# An antibody Fv against human RBM12: side chains at the interface

The target is a 78-residue segment of human RNA-binding protein 12 (RBM12).

Target sequence: FCVYLKGLPFEAENKHVIDFFKKLDIVEDSIYIAYGPNGKATGEGFVEFRNEADYKAALCRHKQYMGNRFIQVHPITK

Starting Fv: VH: QVQLVQSGAEVKKPGASVKVSCKASGYTFTSYYMNWVRQAPRQGLEWMGMIQPSEDETNYAQKFKDRVTMTRDTSTSTVYMELSSLRSEDTAVYYCARSGWDTGDYYFDYWGQGTLVTVSS VL: DIVMTQTPLSLSVTPGQPASISCRSSESLLYTYGETYFYWYLHKPGQPPQLLIYLGSNRASGVPDRFSGSGSGTDFTLKISRVEAEDVGVYYCMQSIDVPYTFGGGTKVEIK

A model of the two together, with the target as the first chain:
Amino acid sequence: FCVYLKGLPFEAENKHVIDFFKKLDIVEDSIYIAYGPNGKATGEGFVEFRNEADYKAALCRHKQYMGNRFIQVHPITK
Amino acid sequence: QVQLVQSGAEVKKPGASVKVSCKASGYTFTSYYMNWVRQAPRQGLEWMGMIQPSEDETNYAQKFKDRVTMTRDTSTSTVYMELSSLRSEDTAVYYCARSGWDTGDYYFDYWGQGTLVTVSS
Amino acid sequence: DIVMTQTPLSLSVTPGQPASISCRSSESLLYTYGETYFYWYLHKPGQPPQLLIYLGSNRASGVPDRFSGSGSGTDFTLKISRVEAEDVGVYYCMQSIDVPYTFGGGTKVEIK
Repeated sequence: FCVYLKGLPFEAENKHVIDFFKKLDIVEDSIYIAYGPNGKATGEGFVEFRNEADYKAALCRHKQYMGNRFIQVHPITK
Repeated sequence: QVQLVQSGAEVKKPGASVKVSCKASGYTFTSYYMNWVRQAPRQGLEWMGMIQPSEDETNYAQKFKDRVTMTRDTSTSTVYMELSSLRSEDTAVYYCARSGWDTGDYYFDYWGQGTLVTVSS
Repeated sequence: DIVMTQTPLSLSVTPGQPASISCRSSESLLYTYGETYFYWYLHKPGQPPQLLIYLGSNRASGVPDRFSGSGSGTDFTLKISRVEAEDVGVYYCMQSIDVPYTFGGGTKVEIK
């Protein structure tokens, strides 16, 4: 039960992803934030949820704000 | 057709509060953000914040965060903006404006008529 | 906060002549692998602001094709191919990639 994240702030850290999905049962060790050569987030990320209910709730947080920037939450289609 | 109708002009003293209403019609109220934008005399436009009516979620500009409260009443399709601890520099025309939520169209396609708030001692 | 800098501050145009307004943002308005969250509004006297251009270059419904938006990243231009009397007002650029949403300082367009 995995989602792809777009639009992450340059300062994004795992704690910001955890807070964005608060009240949902995330797999904290699954949090992945892509970083560029300058050490800043590229805007992409990935996180897993332990159950389908929380995964569906995570998709509903699409375009809600992390700090000053809205985050796109997409289903994984692998 | 989409309409946003705001409450009438207000005159306030410094330190008071004002609450401006914006009644929406002609669309699904809970599917759009409602934003508040103001314009002081001889100045540009300034975004104050927004509310998502279905979630009752707000996002305020940091400048106003301690003084602004946005609420909604879904039964009347009305958004309220309350600004407290008024100062003379808060004299402005206040607009409500809707923007997309589930489409991600974060621009203002429809605006209310504006409400003049005058703060004078 | 993202600063939006408009030039010129005012513009006096002979009817039928072209006009051009520039807006520069302090940060890129291109969302990660996505759209450009940049807009133009017109504020006519006695009316609320109205949307002209959305997402960089798209004309809003009912906006004449003499209006065109262009630009990328941080530098944007609104062009009016032939200014008409109804085009008088103050033009504002805006970004919505980050909160707070911020506007340019405005460009007053008038007929001489």

The site on the target comprises strand residues K6, K63, Q64, Y65, R69, F70, I71 and Q72, and loop residues G7, K22, G67 and N68. Binder residues are marked HC (heavy chain) or LC (light chain), and numbering is sequential along each chain. All structures are computed, and the effect of each change is judged from the predicted interface, with nothing measured. Each variant is compared with the parent sequence, the best design up to that point.

## LC CDR1: positions 32 and 33

LC Y33L replaces a tyrosine whose contacts are unknown, because the starting Fv cannot be placed reliably on the target. The variant is probably a poorer predicted binder. Its placement is also uncertain, so no contact explains the difference.

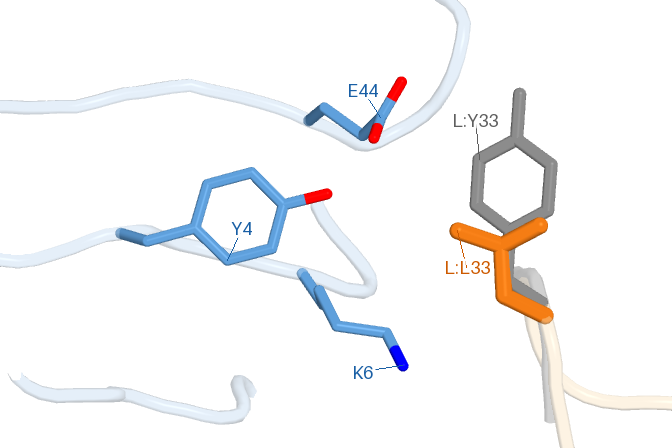
LC Y33L, with the old side chain in gray, the new one in orange, and target Y4, K6 and E44 in blue. Each close-up shows one of several predicted models, with close polar atoms joined by dashes; some don't hold up in repeat predictions, and the text doesn't count them.

LC Y33N puts a small, neutral amide in place of the same tyrosine. The prediction is essentially unchanged, and the starting Fv remains the parent sequence. The asparagine only grazes target K63 and Q72.

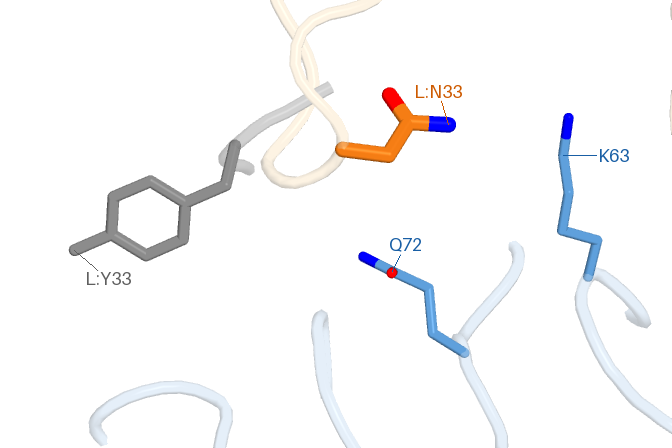
LC Y33N near target K63 and Q72, with the old binder overlaid on the new pose.

LC T32N changes the neighbouring threonine, which likewise has no assignable partners in the starting Fv. This variant probably comes out behind in the prediction. It settles into no dependable pose, leaving the cause open.

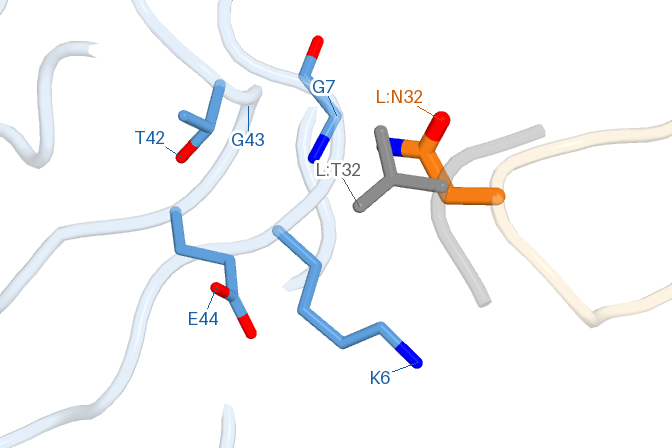
LC T32N with target K6, G7, T42, G43 and E44.

LC Y33D exchanges the unplaced tyrosine for a short, acidic side chain. The modelled interface improves greatly, and the variant becomes the parent sequence. The aspartate makes only marginal contact with target K63 and Q72, just as asparagine does. Since the two are nearly the same size, charge is the likely difference: a carboxylate can attract nearby lysines, such as target K6 and K63, without forming a direct salt bridge.

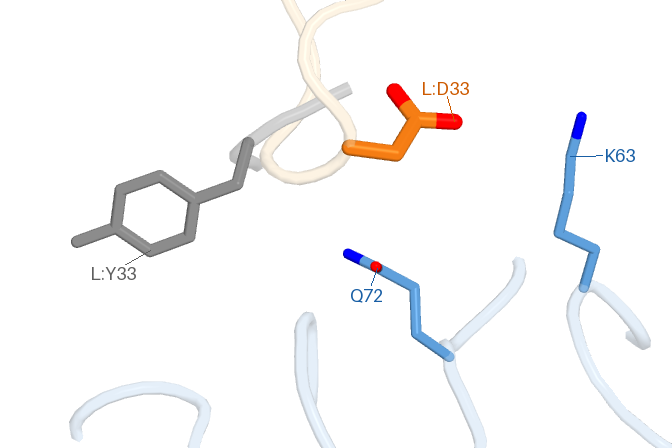
LC Y33D near target K63 and Q72, with the old binder superimposed on the new pose.

LC T32G removes the side chain of a threonine that now hydrogen-bonds to target Q72 and, through its backbone, to target K6. The variant is expected to be a weaker binder, so threonine stays. Glycine scarcely reaches either partner. LC Y31 gains packing against target R69, but HC E57 loses a salt bridge to target K22. The threonine probably both supplies a bonding hydroxyl and holds the loop in a shape that flexible glycine maintains less well.

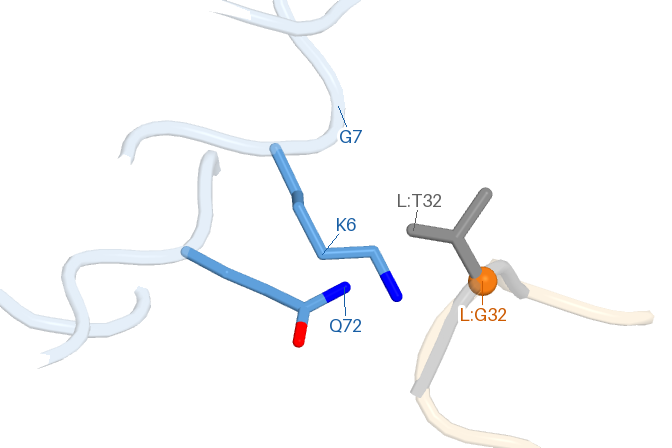
LC T32G with target K6, G7 and Q72.

LC D33T substitutes a neutral, branched residue for the aspartate at the fringe of target K63 and Q72. It falls far behind in the prediction, and the Fv no longer has a well-defined placement. Being small and polar is apparently not enough here, which fits a role for the charge.

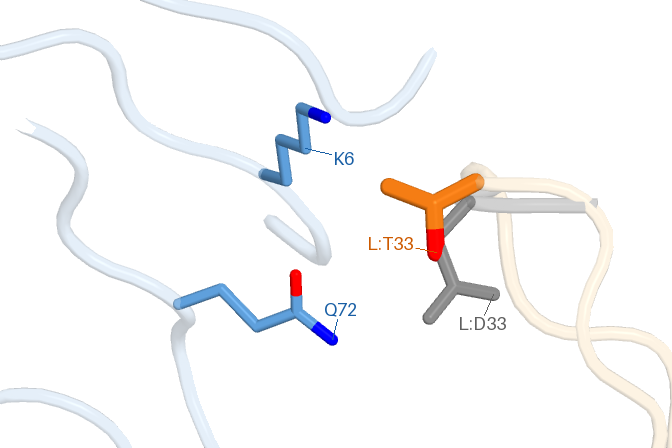
LC D33T near target K6 and Q72, with the old binder overlaid on the new pose.

## LC CDR3 beside target Y65, N68 and R69

LC D98E adds a methylene to an acid that only brushes target N68 and R69. The result is a better predicted binder and is carried forward as the parent sequence. The glutamate lies against target R69 and forms a salt bridge with it, and LC E27 also gains a salt bridge to that arginine. The extra length probably brings an already suitable charge within reach.

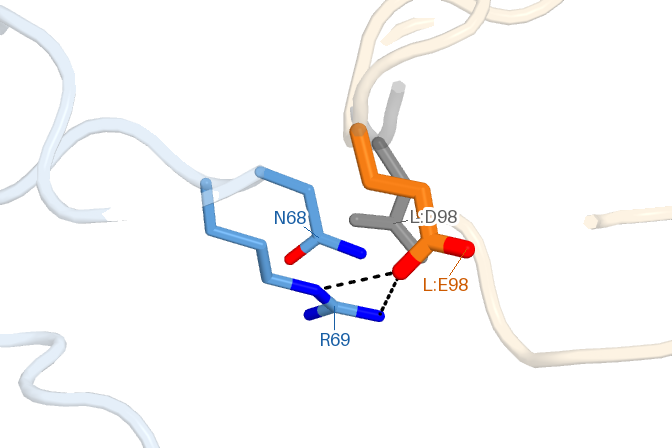
LC D98E with target N68 and R69.

LC E98R reverses the charge of the residue paired with target R69. This change is predicted to destabilize the complex severely, and glutamate is retained. No trustworthy pose remains to inspect, but repulsion between the arginines in place of a salt bridge is a plausible cause.

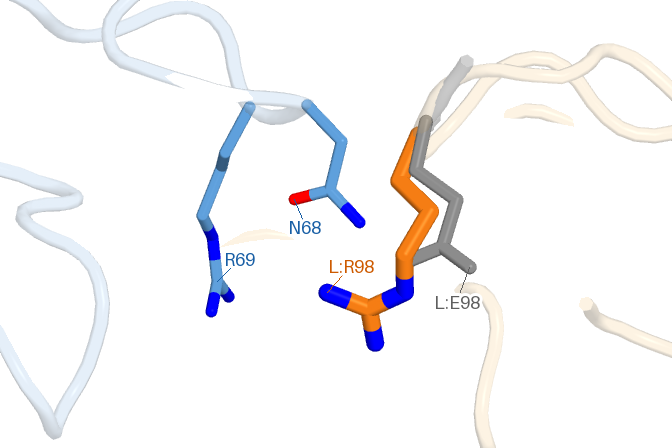
LC E98R with target N68 and R69.

LC V99I enlarges a valine that rests against target Y65 and N68 and shares a backbone-to-backbone hydrogen bond with the latter. The variant comes out level in the prediction, so the parent sequence keeps valine. Isoleucine preserves these contacts, while LC I97 loses its packing against target R69. Extra bulk in this shape seems to bring no net benefit.

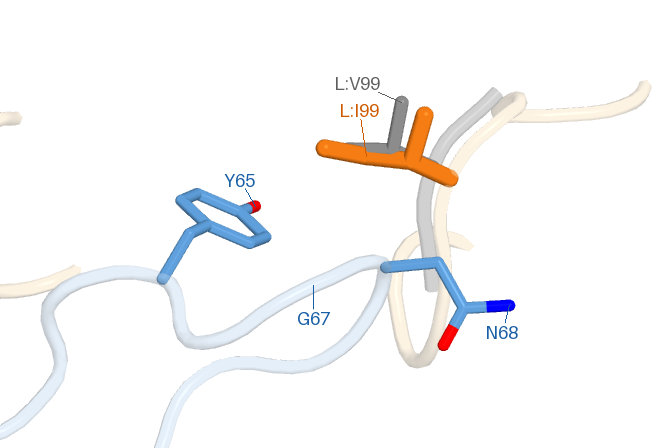
LC V99I with target Y65, G67 and N68.

LC V99N sets a polar amide where that valine meets target Y65 and N68. The modelled interface deteriorates sharply, and the change is dropped. Asparagine keeps the local packing and the backbone bond, but the heavy chain's contacts shift. HC W101 and HC G104 lose their backbone hydrogen bonds to target Q64 and K63 respectively, while HC N59 gains packing on target Y65 and HC Y106 on target K63. Burying an amide against the target Y65 ring may cost it favorable contact with water, a penalty that a hydrocarbon side chain avoids.

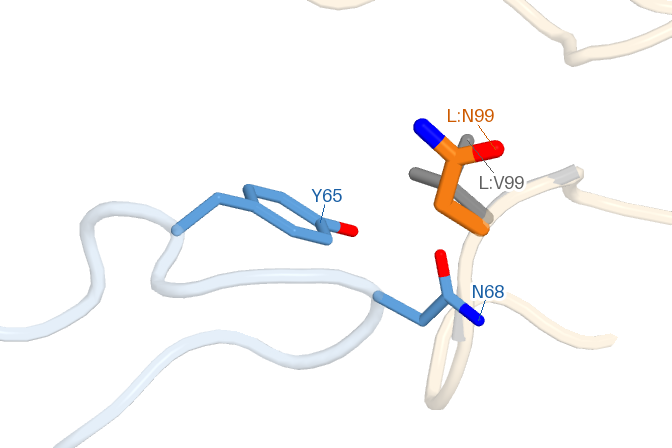
LC V99N with target Y65 and N68.

## Across LC CDR1 and CDR3

LC D33Y restores the starting tyrosine, now alongside LC E98, in place of the aspartate that skirts target K63 and Q72. This is a much poorer predicted binder, and aspartate stays. The tyrosine packs against target E44 and makes a backbone hydrogen bond to target K6, while LC T32 loses its own. HC W101 gives up its packing and backbone bond with target Q64 for contacts with target C60 and H62, and HC Y33 bonds to the backbone of target K63. The Fv appears to shift on the site, and the new contacts seem not to compensate for the missing charge and lost bonds.

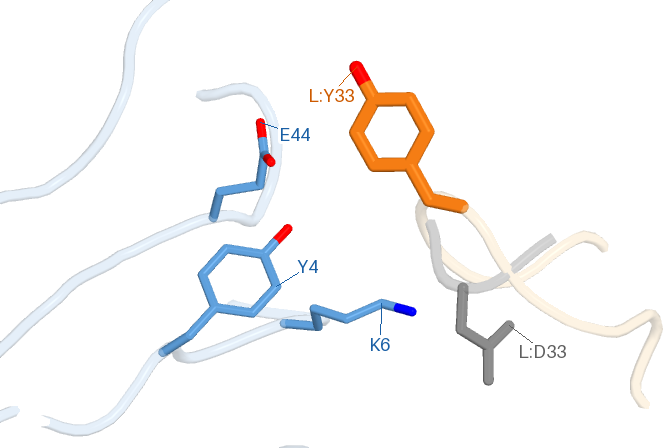
LC D33Y near target Y4, K6 and E44, with the old binder superimposed on the new pose.

LC V99L lengthens the side chain lying against target Y65 and N68 and moves its branch one carbon outward. The variant comes out ahead in the prediction and becomes the parent sequence. Leucine keeps the same partners and backbone bond, and LC I97 again loses its packing against target R69. The contacts therefore do not explain its advantage over isoleucine, though its shape may fit the target Y65 ring more closely.

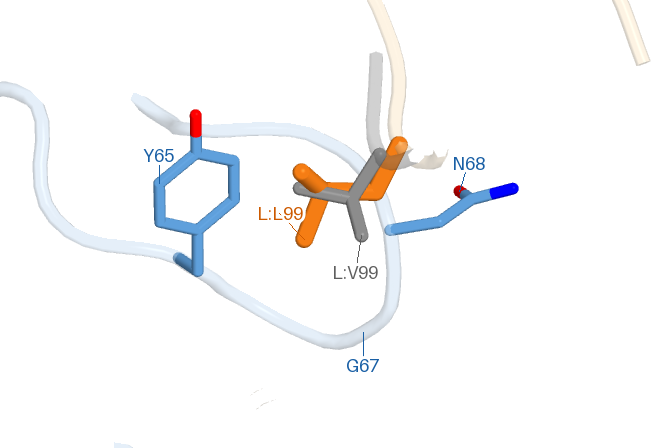
LC V99L with target Y65, G67 and N68.

LC D33L places a hydrophobic side chain where aspartate lightly touches target K63 and Q72. Binding is expected to be far weaker, and the parent sequence stands. The leucine backbone hydrogen-bonds to target K6. HC W101 leaves target Q64 for K63, whose backbone also bonds to HC Y33. The resemblance to the tyrosine variant suggests that this light-chain position influences how the heavy chain sits.

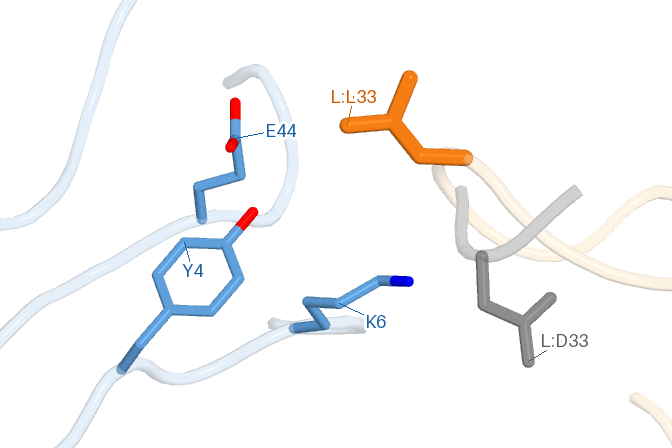
LC D33L near target Y4, K6 and E44, with the old binder overlaid on the new pose.

LC I97E introduces an acid at an isoleucine in only slight contact with target N68, R69 and F70. The change is predicted to destabilize the complex and is not kept. The glutamate does form a salt bridge with target R69, but packing is lost between LC Y31 and target G7, and between LC Y37 and target K63. With LC E98 already paired to that arginine, another acid may add too little to offset the disturbance to CDR1.

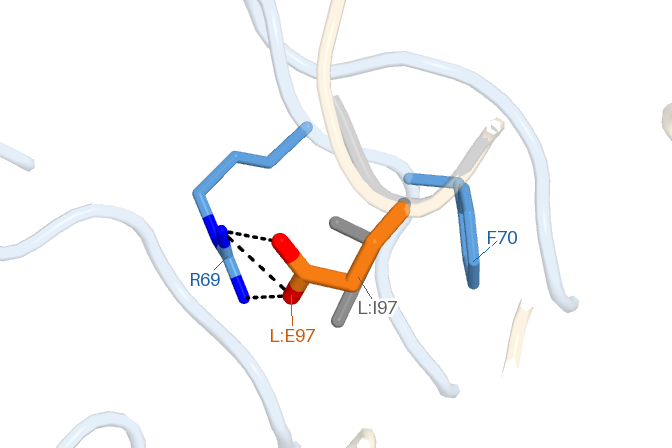
LC I97E with target R69 and F70.

## The whole interface

The best design in the series is LC Y33D + D98E + V99L. It is a far better predicted binder than the starting Fv, and its interface is modelled with moderate confidence.

Final Fv: VH: QVQLVQSGAEVKKPGASVKVSCKASGYTFTSYYMNWVRQAPRQGLEWMGMIQPSEDETNYAQKFKDRVTMTRDTSTSTVYMELSSLRSEDTAVYYCARSGWDTGDYYFDYWGQGTLVTVSS VL: DIVMTQTPLSLSVTPGQPASISCRSSESLLYTDGETYFYWYLHKPGQPPQLLIYLGSNRASGVPDRFSGSGSGTDFTLKISRVEAEDVGVYYCMQSIELPYTFGGGTKVEIK

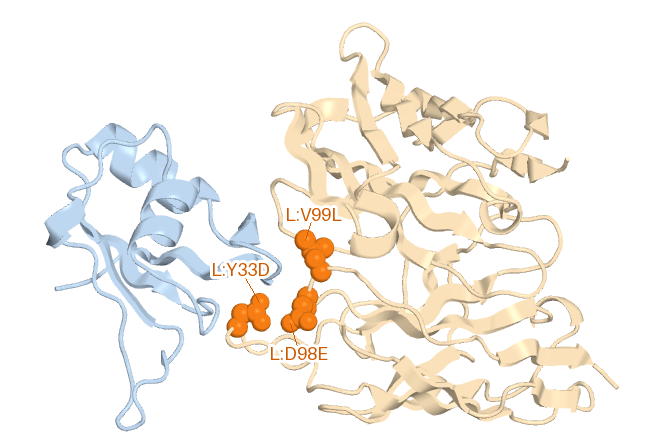
The whole final complex, with the target in pale blue, the binder in pale orange, and the side chains that differ from the start as orange spheres.

The modelled interface centres on target Y65 and F70, which the binder covers with aromatic and hydrophobic side chains. HC Y33, HC M50, HC Y106 and LC L99 surround target Y65, and LC Y101 hydrogen-bonds to it. LC Y31, LC Y37 and HC Y106 lie against target F70, while HC W101 and HC G104 hydrogen-bond to target Q64 and K63 respectively. Apart from LC 99, these positions are not varied, so their importance is inferred from structure alone.

Around this core, the predictions favor aspartate at LC 33 near the target's lysines, and glutamate at LC 98, long enough to pair with target R69. They also favor a hydrogen-bonding threonine at LC 32, isoleucine over glutamate at LC 97, and an aliphatic residue at LC 99, with leucine the best of those tried. They disfavor neutral replacements at LC 33, glycine at LC 32, arginine at LC 98 and a polar amide at LC 99. Negative charge appears to help on this basic surface only where it leaves the surrounding packing intact.